A binder at this site on a Hyphomicrobiales monooxygenase had to reconcile two kinds of chemistry. The helices and loops set nonpolar alanine, proline, leucine and phenylalanine beside acidic and basic side chains, and covering the former risked stripping water from the latter.

Target sequence: MTTLLQFDFAFDGPWGKDLEPACRELADDIAAQPGLIWKLWGENPVARRSSGVYLFETPEAAEAYIAKHTPRLAAFGVADPGLSRFTLNLPLSRATRAPL

Starting nanobody, numbered sequentially along its chain: QVQLQESGGGLVQAGGSLRLSCAASGSIFRANRMGWYRQAPGKLRELVAAIFLGGKTEYADSVKGRFTISRDNAKNTVYLQMNSLKAEDTAVYYCNAKRIKGSEIVDYWGQGTQVTVSS

In silico complex, binder last:
């Protein structure tokens, strides 16, 4: 079943274009992650928060990713990220033009 | 090639201060985490202080309030200001950098600089 995954955490920066060089290799690895359909990278420099929203083909693919990604977040200084898992409501998501 | 070069070590009296520097050469400046470890003879290497790319810092309990880590992005350099030095701070101090390389977290190490605190 298609899984929506979210990491959400306090983050001190860098932001935007200053983040991209530090994360290019990471983003390439994430793009090749088995079972990933897509990731949205979110940031709020004012609130000092960052988020990743992911769509995975299966909950097993999402769990494998969590195990792989959590140590990488720790390398950015994020030791206790918020983590939320959802089964996708496919009809409502399609009705609102989600890229599925 | 990526190299970390430490400097600023030496002999100092207890209660004194030293400032260690670590200059990174090559392309490791985008290191996600830079820091200082220390190793006394017969002991395991231990974390002293770390600074993350966004400026967050971490310290060992034994150095909190006495040591300050900082980085100068323009000079590609990380510093450790060590105040109120004690005999137990005597060790070789190693600069460390961690970088996310895709699926792996890669460590880089300097060769170390000796700090000796005399009573």
């Amino acid at each position: 079943m298609t899984t929506l995954l979210q990491f959400d955490f306090a983050f001190d920066g860098p932001w935007g274009k200053d983040l991209e060089p530090a994360c290019r290799e990471l983003a390439d690895d994430i793009a090749a992650q088995p079972g990933l359909i897509w990731k949205l990278w979110g940031e709020n420099p004012v609130a000092r928060r960052s988020s990743g929203v992911y769509l995975f083909e299966t909950p097993e693919a999402a769990e494998a990713y969590i195990a792989k990604h959590t140590p990488r977040l720790a390398a950015f200084g994020v030791a206790d990220p918020g983590l939320s898992r959802f089964t996708l409501n496919l009809p409502l998501s399609r009705a609102t033009r989600a890229p599925l | 090639q990526v190299q970390l070069q430490e400097s600023g070590g030496g002999l100092v009296q207890a209660g004194g201060s030293l400032r260690l520097s670590c200059a990174a050469s090559g392309s490791i400046f985008r290191a996600n985490r830079m820091g200082w470890y220390r190793q006394a003879p017969g002991k395991l290497r231990e974390l002293v202080a770390a600074i993350f790319l966004g400026g967050k810092t971490e310290y060992a309990d034994s150095v909190k309030g006495r040591f300050t880590i900082s980085r100068d992005n323009a000079k590609n350099t990380v510093y450790l200001q060590m105040n109120s030095l004690k005999a137990e701070d005597t060790a070789v101090y190693y600069c460390n950098a961690k970088r996310i390389k895709g699926s792996e977290i890669v460590d880089y190490w300097g060769q170390g600089t000796q700090v000796t605190v005399s009573s």

All structures and binding effects described here were computed, and only experiment could confirm them. Each round altered the nanobody and was compared with the reference, the best design up to that point, initially the starting sequence.

## Round 1: positions 52 and 53

The changes p.Phe52Val and p.Leu53His were disfavored by the calculation. In the reference, Phe52 of CDR2 lay against the target's Ala75, Phe76 and Gly77, and Leu53 against its Pro14. The variant could not be placed reliably, but a smaller side chain and a more polar one may have covered these surfaces less well.

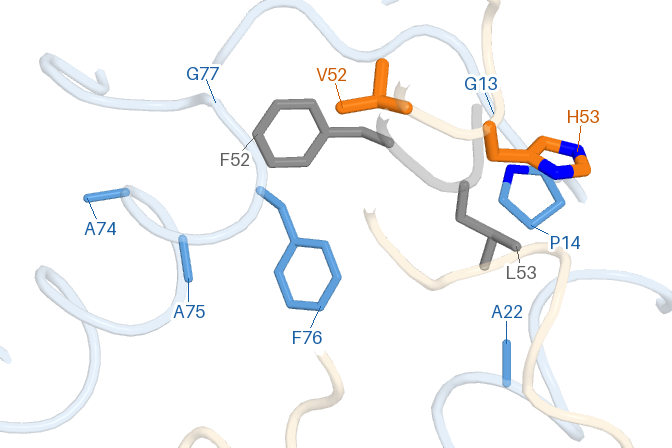
The changes p.Phe52Val and p.Leu53His near target Pro14, Ala75 and Phe76, with old side chains gray, new ones orange and target residues blue. In every panel, a dashed line is a polar contact in that particular model; the text counts only contacts that most of the models share.

## Round 2: positions 30 and 53

With p.Arg30Leu and p.Leu53Lys, computed binding went down. Arg30 of CDR1 had rested on the target's Pro21. No dependable pose emerged, although a lysine charge beside the target's nonpolar Pro14 was one plausible cost.

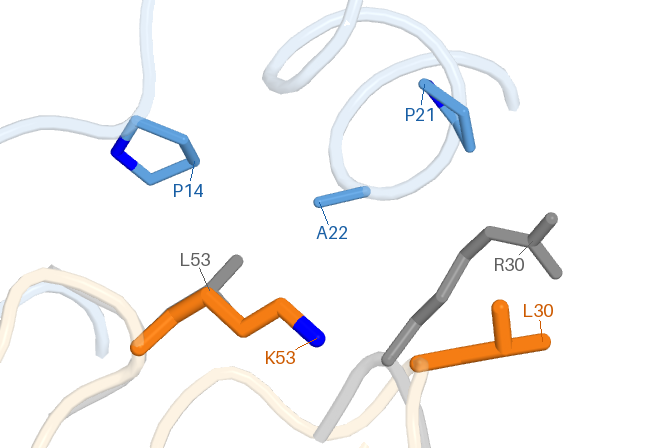
The changes p.Arg30Leu and p.Leu53Lys, overlaid on the earlier pose, near target Pro14, Pro21 and Ala22.

## Round 3: positions 32 and 53

The variant carrying p.Asn32Gly and p.Leu53Tyr was predicted to bind worse. Glycine removed the CDR1 side chain that had met the target's Ala75 and Phe76, while tyrosine added bulk in CDR2. The pose was uncertain, and the two effects could not be separated.

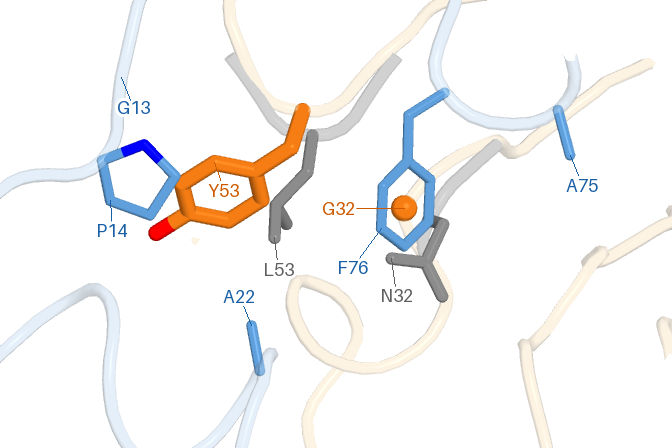
The changes p.Asn32Gly and p.Leu53Tyr near target Pro14, Ala75 and Phe76.

## Round 4: position 99

After p.Arg99Ser, the modelled interface deteriorated. Arg99 of CDR3 had formed a salt bridge with the target's Glu25. Serine is short and uncharged, so losing that pairing probably explained both the decline and the lack of a settled pose.

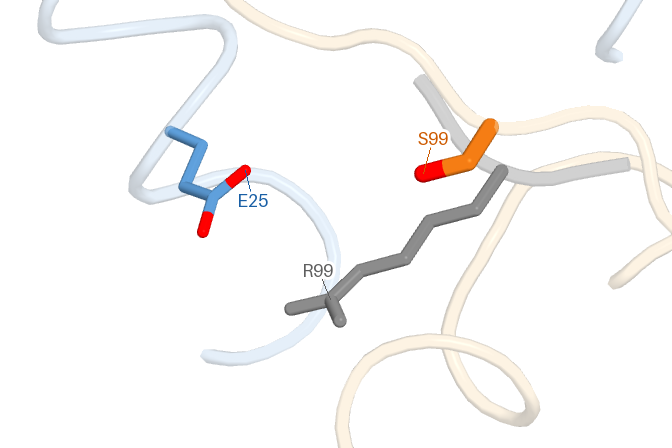
The change p.Arg99Ser near target Glu25.

## Round 5: positions 52 and 100

Combining p.Phe52Leu with p.Ile100Val lowered computed binding. Ile100 of CDR3 had nestled among the target's Leu26, Arg72, Ala75 and Phe76, the last two shared with the binder's Phe52. Both replacements were hydrophobic but smaller and may have left this patch underfilled, though no trustworthy pose was available to check.

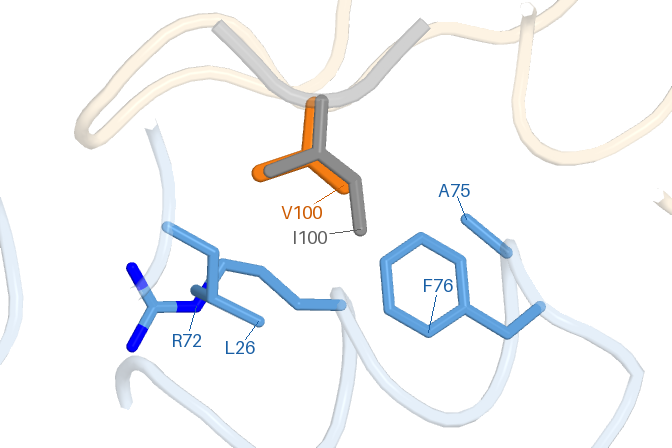
The change p.Ile100Val near target Leu26, Arg72, Ala75 and Phe76.

## Round 6: positions 32 and 54

The pair p.Asn32Leu and p.Gly54Asn was disfavored by the calculation. Gly54 of CDR2 had made a hydrogen bond, backbone to backbone, with the target's Gly13. An added side chain could have disturbed so close an approach, but the variant's placement was unresolved and Leu32 might equally have been responsible.

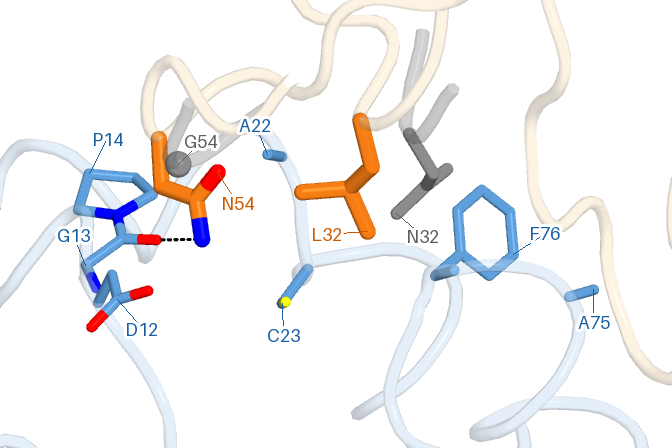
The changes p.Asn32Leu and p.Gly54Asn near target Gly13, Ala75 and Phe76.

## Round 7: positions 33 and 105

With p.Arg33Gln and p.Ile105Val, the modelled interface improved, and this variant became the reference. Gln33 of CDR1, like the arginine before it, only grazed the target's Ala75. In CDR3, Val105 kept isoleucine's contact with the target's Arg72 but exchanged Pro71 for Ala75. A closer fit or the removal of a positive charge may have helped; neither change was tested alone.

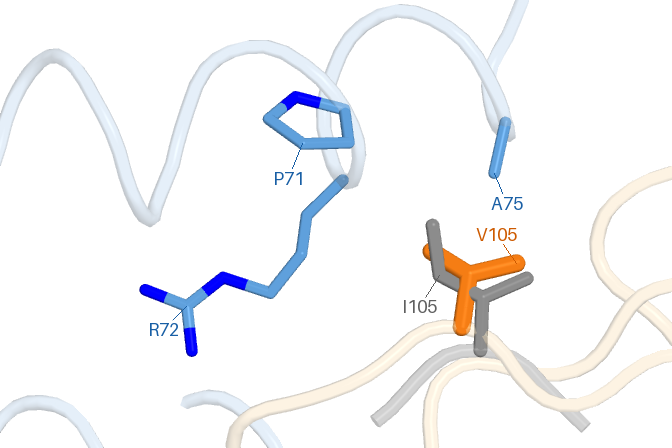
The change p.Ile105Val near target Pro71, Arg72 and Ala75.

## Round 8: positions 32 and 100

Computed binding fell sharply with p.Asn32Lys and p.Ile100Leu, and no convincing pose remained. Lysine brought a charge to the position beside the target's Ala75, while leucine shifted the branch point of the side chain that had met its Leu26 and Phe76. Either could have upset the nonpolar packing.

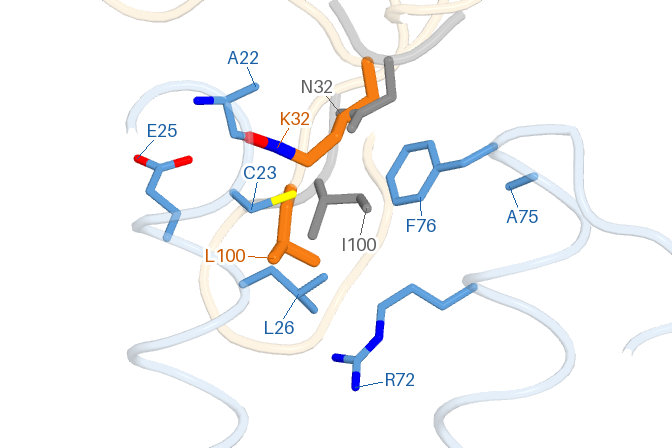
The changes p.Asn32Lys and p.Ile100Leu near target Leu26, Ala75 and Phe76.

## Round 9: position 32

The single change p.Asn32Val was favored by the calculation and carried forward. Whereas Asn32 in the reference contacted only the target's Ala75, valine also reached Phe76, suggesting that a compact hydrocarbon suited this spot better than an amide. Elsewhere, the binder's Gln33 gained a hydrogen bond to the Ala75 backbone and its Lys101 settled against the target's Glu25, although its Ile100 lost touch with Ala75.

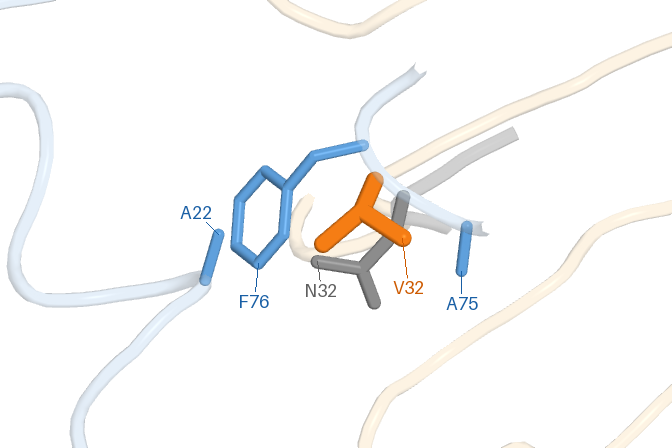
The change p.Asn32Val near target Ala22, Ala75 and Phe76.

## Round 10: positions 29 and 102

Introducing p.Phe29Met and p.Gly102Tyr raised computed binding, and both joined the reference. Tyr102 of CDR3 kept glycine's backbone hydrogen bond to the target's Arg72 and added a side chain lying along its Glu25, Asp28 and Asp29. Met29 of CDR1 brushed the target's Pro14, Pro21 and Ala22, where phenylalanine had made no lasting contact, and the binder's Leu53 now reached Ala22. The gain could not be apportioned between the changes.

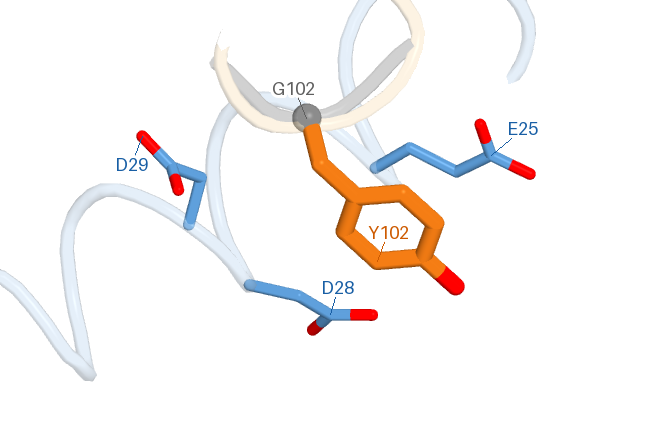
The change p.Gly102Tyr near target Glu25, Asp28 and Asp29.

## Round 11: position 102

With p.Tyr102Val alone, the nanobody was predicted to bind much worse. Valine made only glancing contact with the target's Glu25, Asp29 and Arg72, and the backbone hydrogen bond was gone. Tyrosine's broad ring and polar tip probably suited this acidic stretch better than a short, branched hydrocarbon.

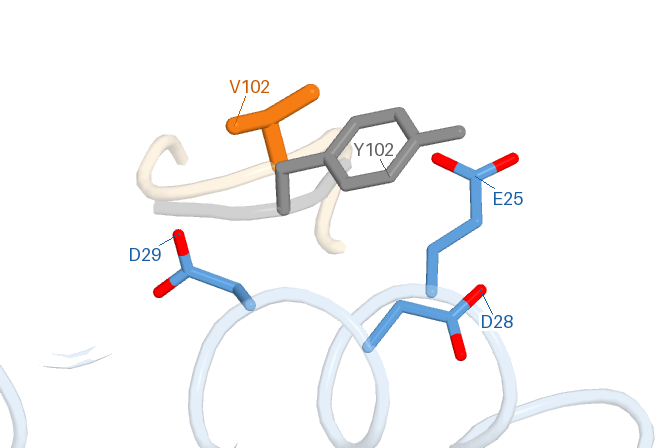
The change p.Tyr102Val near target Glu25, Asp28 and Asp29.

## Round 12: positions 53 and 101

The modelled interface deteriorated with p.Leu53Phe and p.Lys101His. Phe53 retained the target's Pro14 and Ala22 and extended to its Leu19 and Phe76, while His101 formed a hydrogen bond with its Glu25. These richer contacts did not explain the outcome, though giving up lysine's positive charge may have mattered.

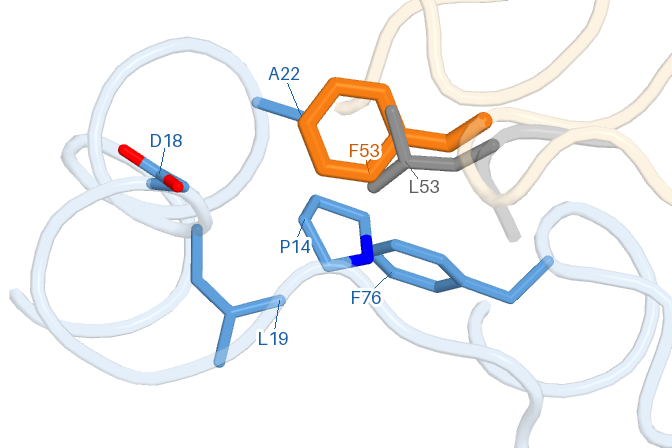
The change p.Leu53Phe near target Pro14, Leu19, Ala22 and Phe76.

## Round 13: position 53

On its own, p.Leu53Tyr was strongly disfavored by the calculation. Tyrosine held on to the target's Pro14 but lost Ala22, and the binder's Lys101 came away from the target's Glu25. A large, hydroxyl-bearing ring seemingly fitted this nonpolar recess poorly and shifted more distant contacts.

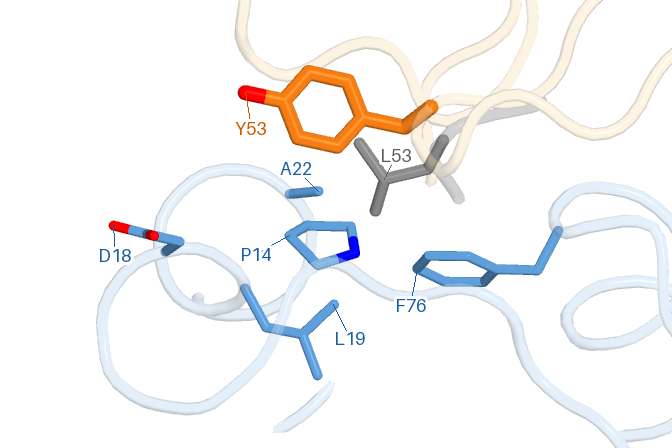
The change p.Leu53Tyr near target Pro14, Leu19, Ala22 and Phe76.

## Round 14: positions 32 and 101

Together, p.Val32Ile and p.Lys101Tyr sent computed binding down. Ile32 still met the target's Ala75 and Phe76, and Tyr101 its Glu25, but the binder's Leu53 slipped off the target's Ala22. Extra bulk at either position, or the missing charge, could have been the cause.

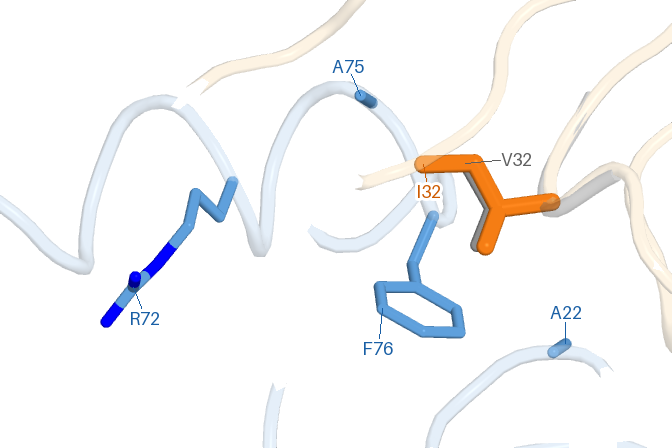
The change p.Val32Ile near target Ala75 and Phe76.

## Round 15: positions 99 and 103

The variant with p.Arg99Asn and p.Ser103Ile was predicted to bind far worse and had no well-defined pose. Asparagine could not reproduce the salt bridge to the target's Glu25, echoing round 4. Isoleucine also put a hydrocarbon where Ser103 of CDR3 had skimmed the target's charged Asp29, Lys68 and Arg72, possibly adding to the penalty.

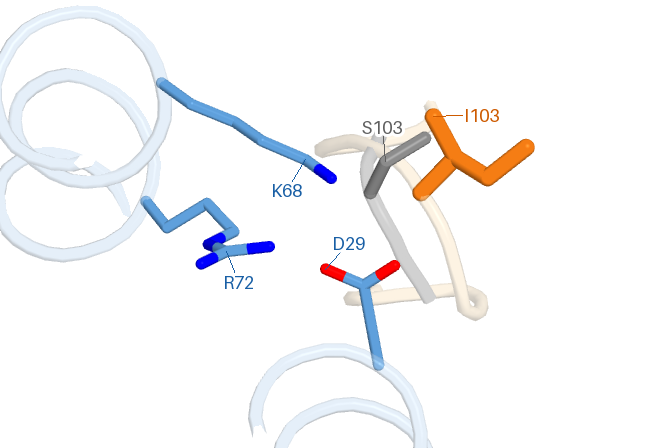
The change p.Ser103Ile near target Asp29, Lys68 and Arg72.

## Round 16: position 101

Computed binding declined with p.Lys101Gly. Glycine scarcely reached the target's Glu25, and the binder lost both the contact of Leu53 with Ala22 and the backbone hydrogen bond of Tyr102 to Arg72. Lysine may have steadied the loop as well as complementing the acid.

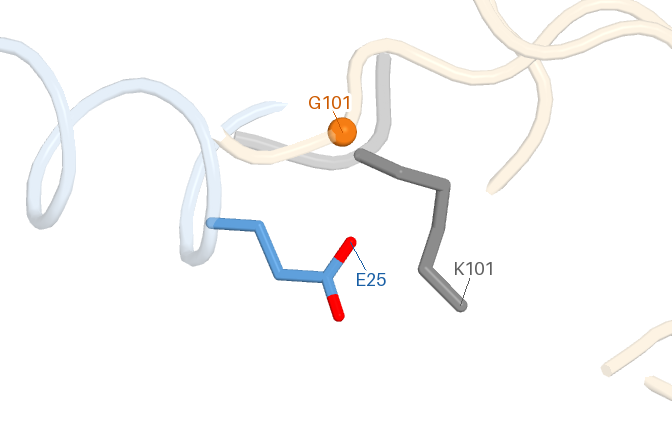
The change p.Lys101Gly near target Glu25.

## The resulting design

The best design came from round 10 and carried p.Phe29Met, p.Asn32Val, p.Arg33Gln, p.Gly102Tyr and p.Ile105Val. It was predicted to bind far better than the starting nanobody, with a confidently modelled interface.

Final sequence: QVQLQESGGGLVQAGGSLRLSCAASGSIMRAVQMGWYRQAPGKLRELVAAIFLGGKTEYADSVKGRFTISRDNAKNTVYLQMNSLKAEDTAVYYCNAKRIKYSEVVDYWGQGTQVTVSS

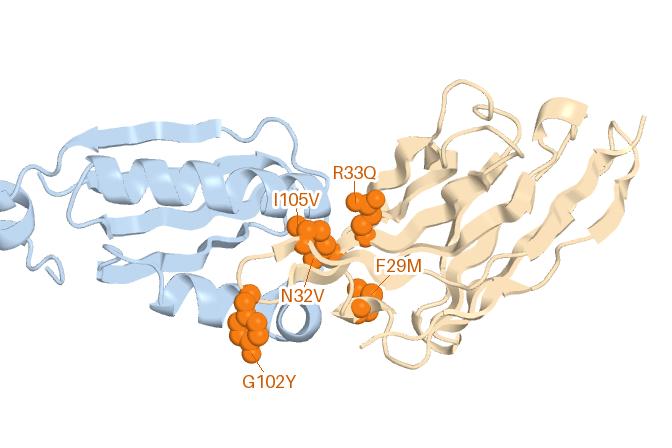
The final complex, with the target pale blue, the binder pale orange and side chains that differ from the start shown as orange spheres.

## What the predictions favored

Around the target's Ala75 and Phe76, the predictions favored closely fitted hydrophobic side chains: the binder's Val32, Phe52, Ile100 and Val105, with Gln33 bonding to the Ala75 backbone. Of these, only Val32 was supported by a single change. Near the target's Pro14 and Ala22, they favored leucine at binder position 53, beside a Gly54 able to pair with the target's backbone.

Along the target's acidic stretch of Glu25, Asp28 and Asp29, they favored the binder's long, positive Arg99 and Lys101, together with the broad ring of Tyr102. The clearest things to avoid in the binder were serine at 99, glycine at 101, valine at 102 and tyrosine at 53. Paired changes argued more tentatively against a charge at 32 or 53 and against shrinking 52 or 100.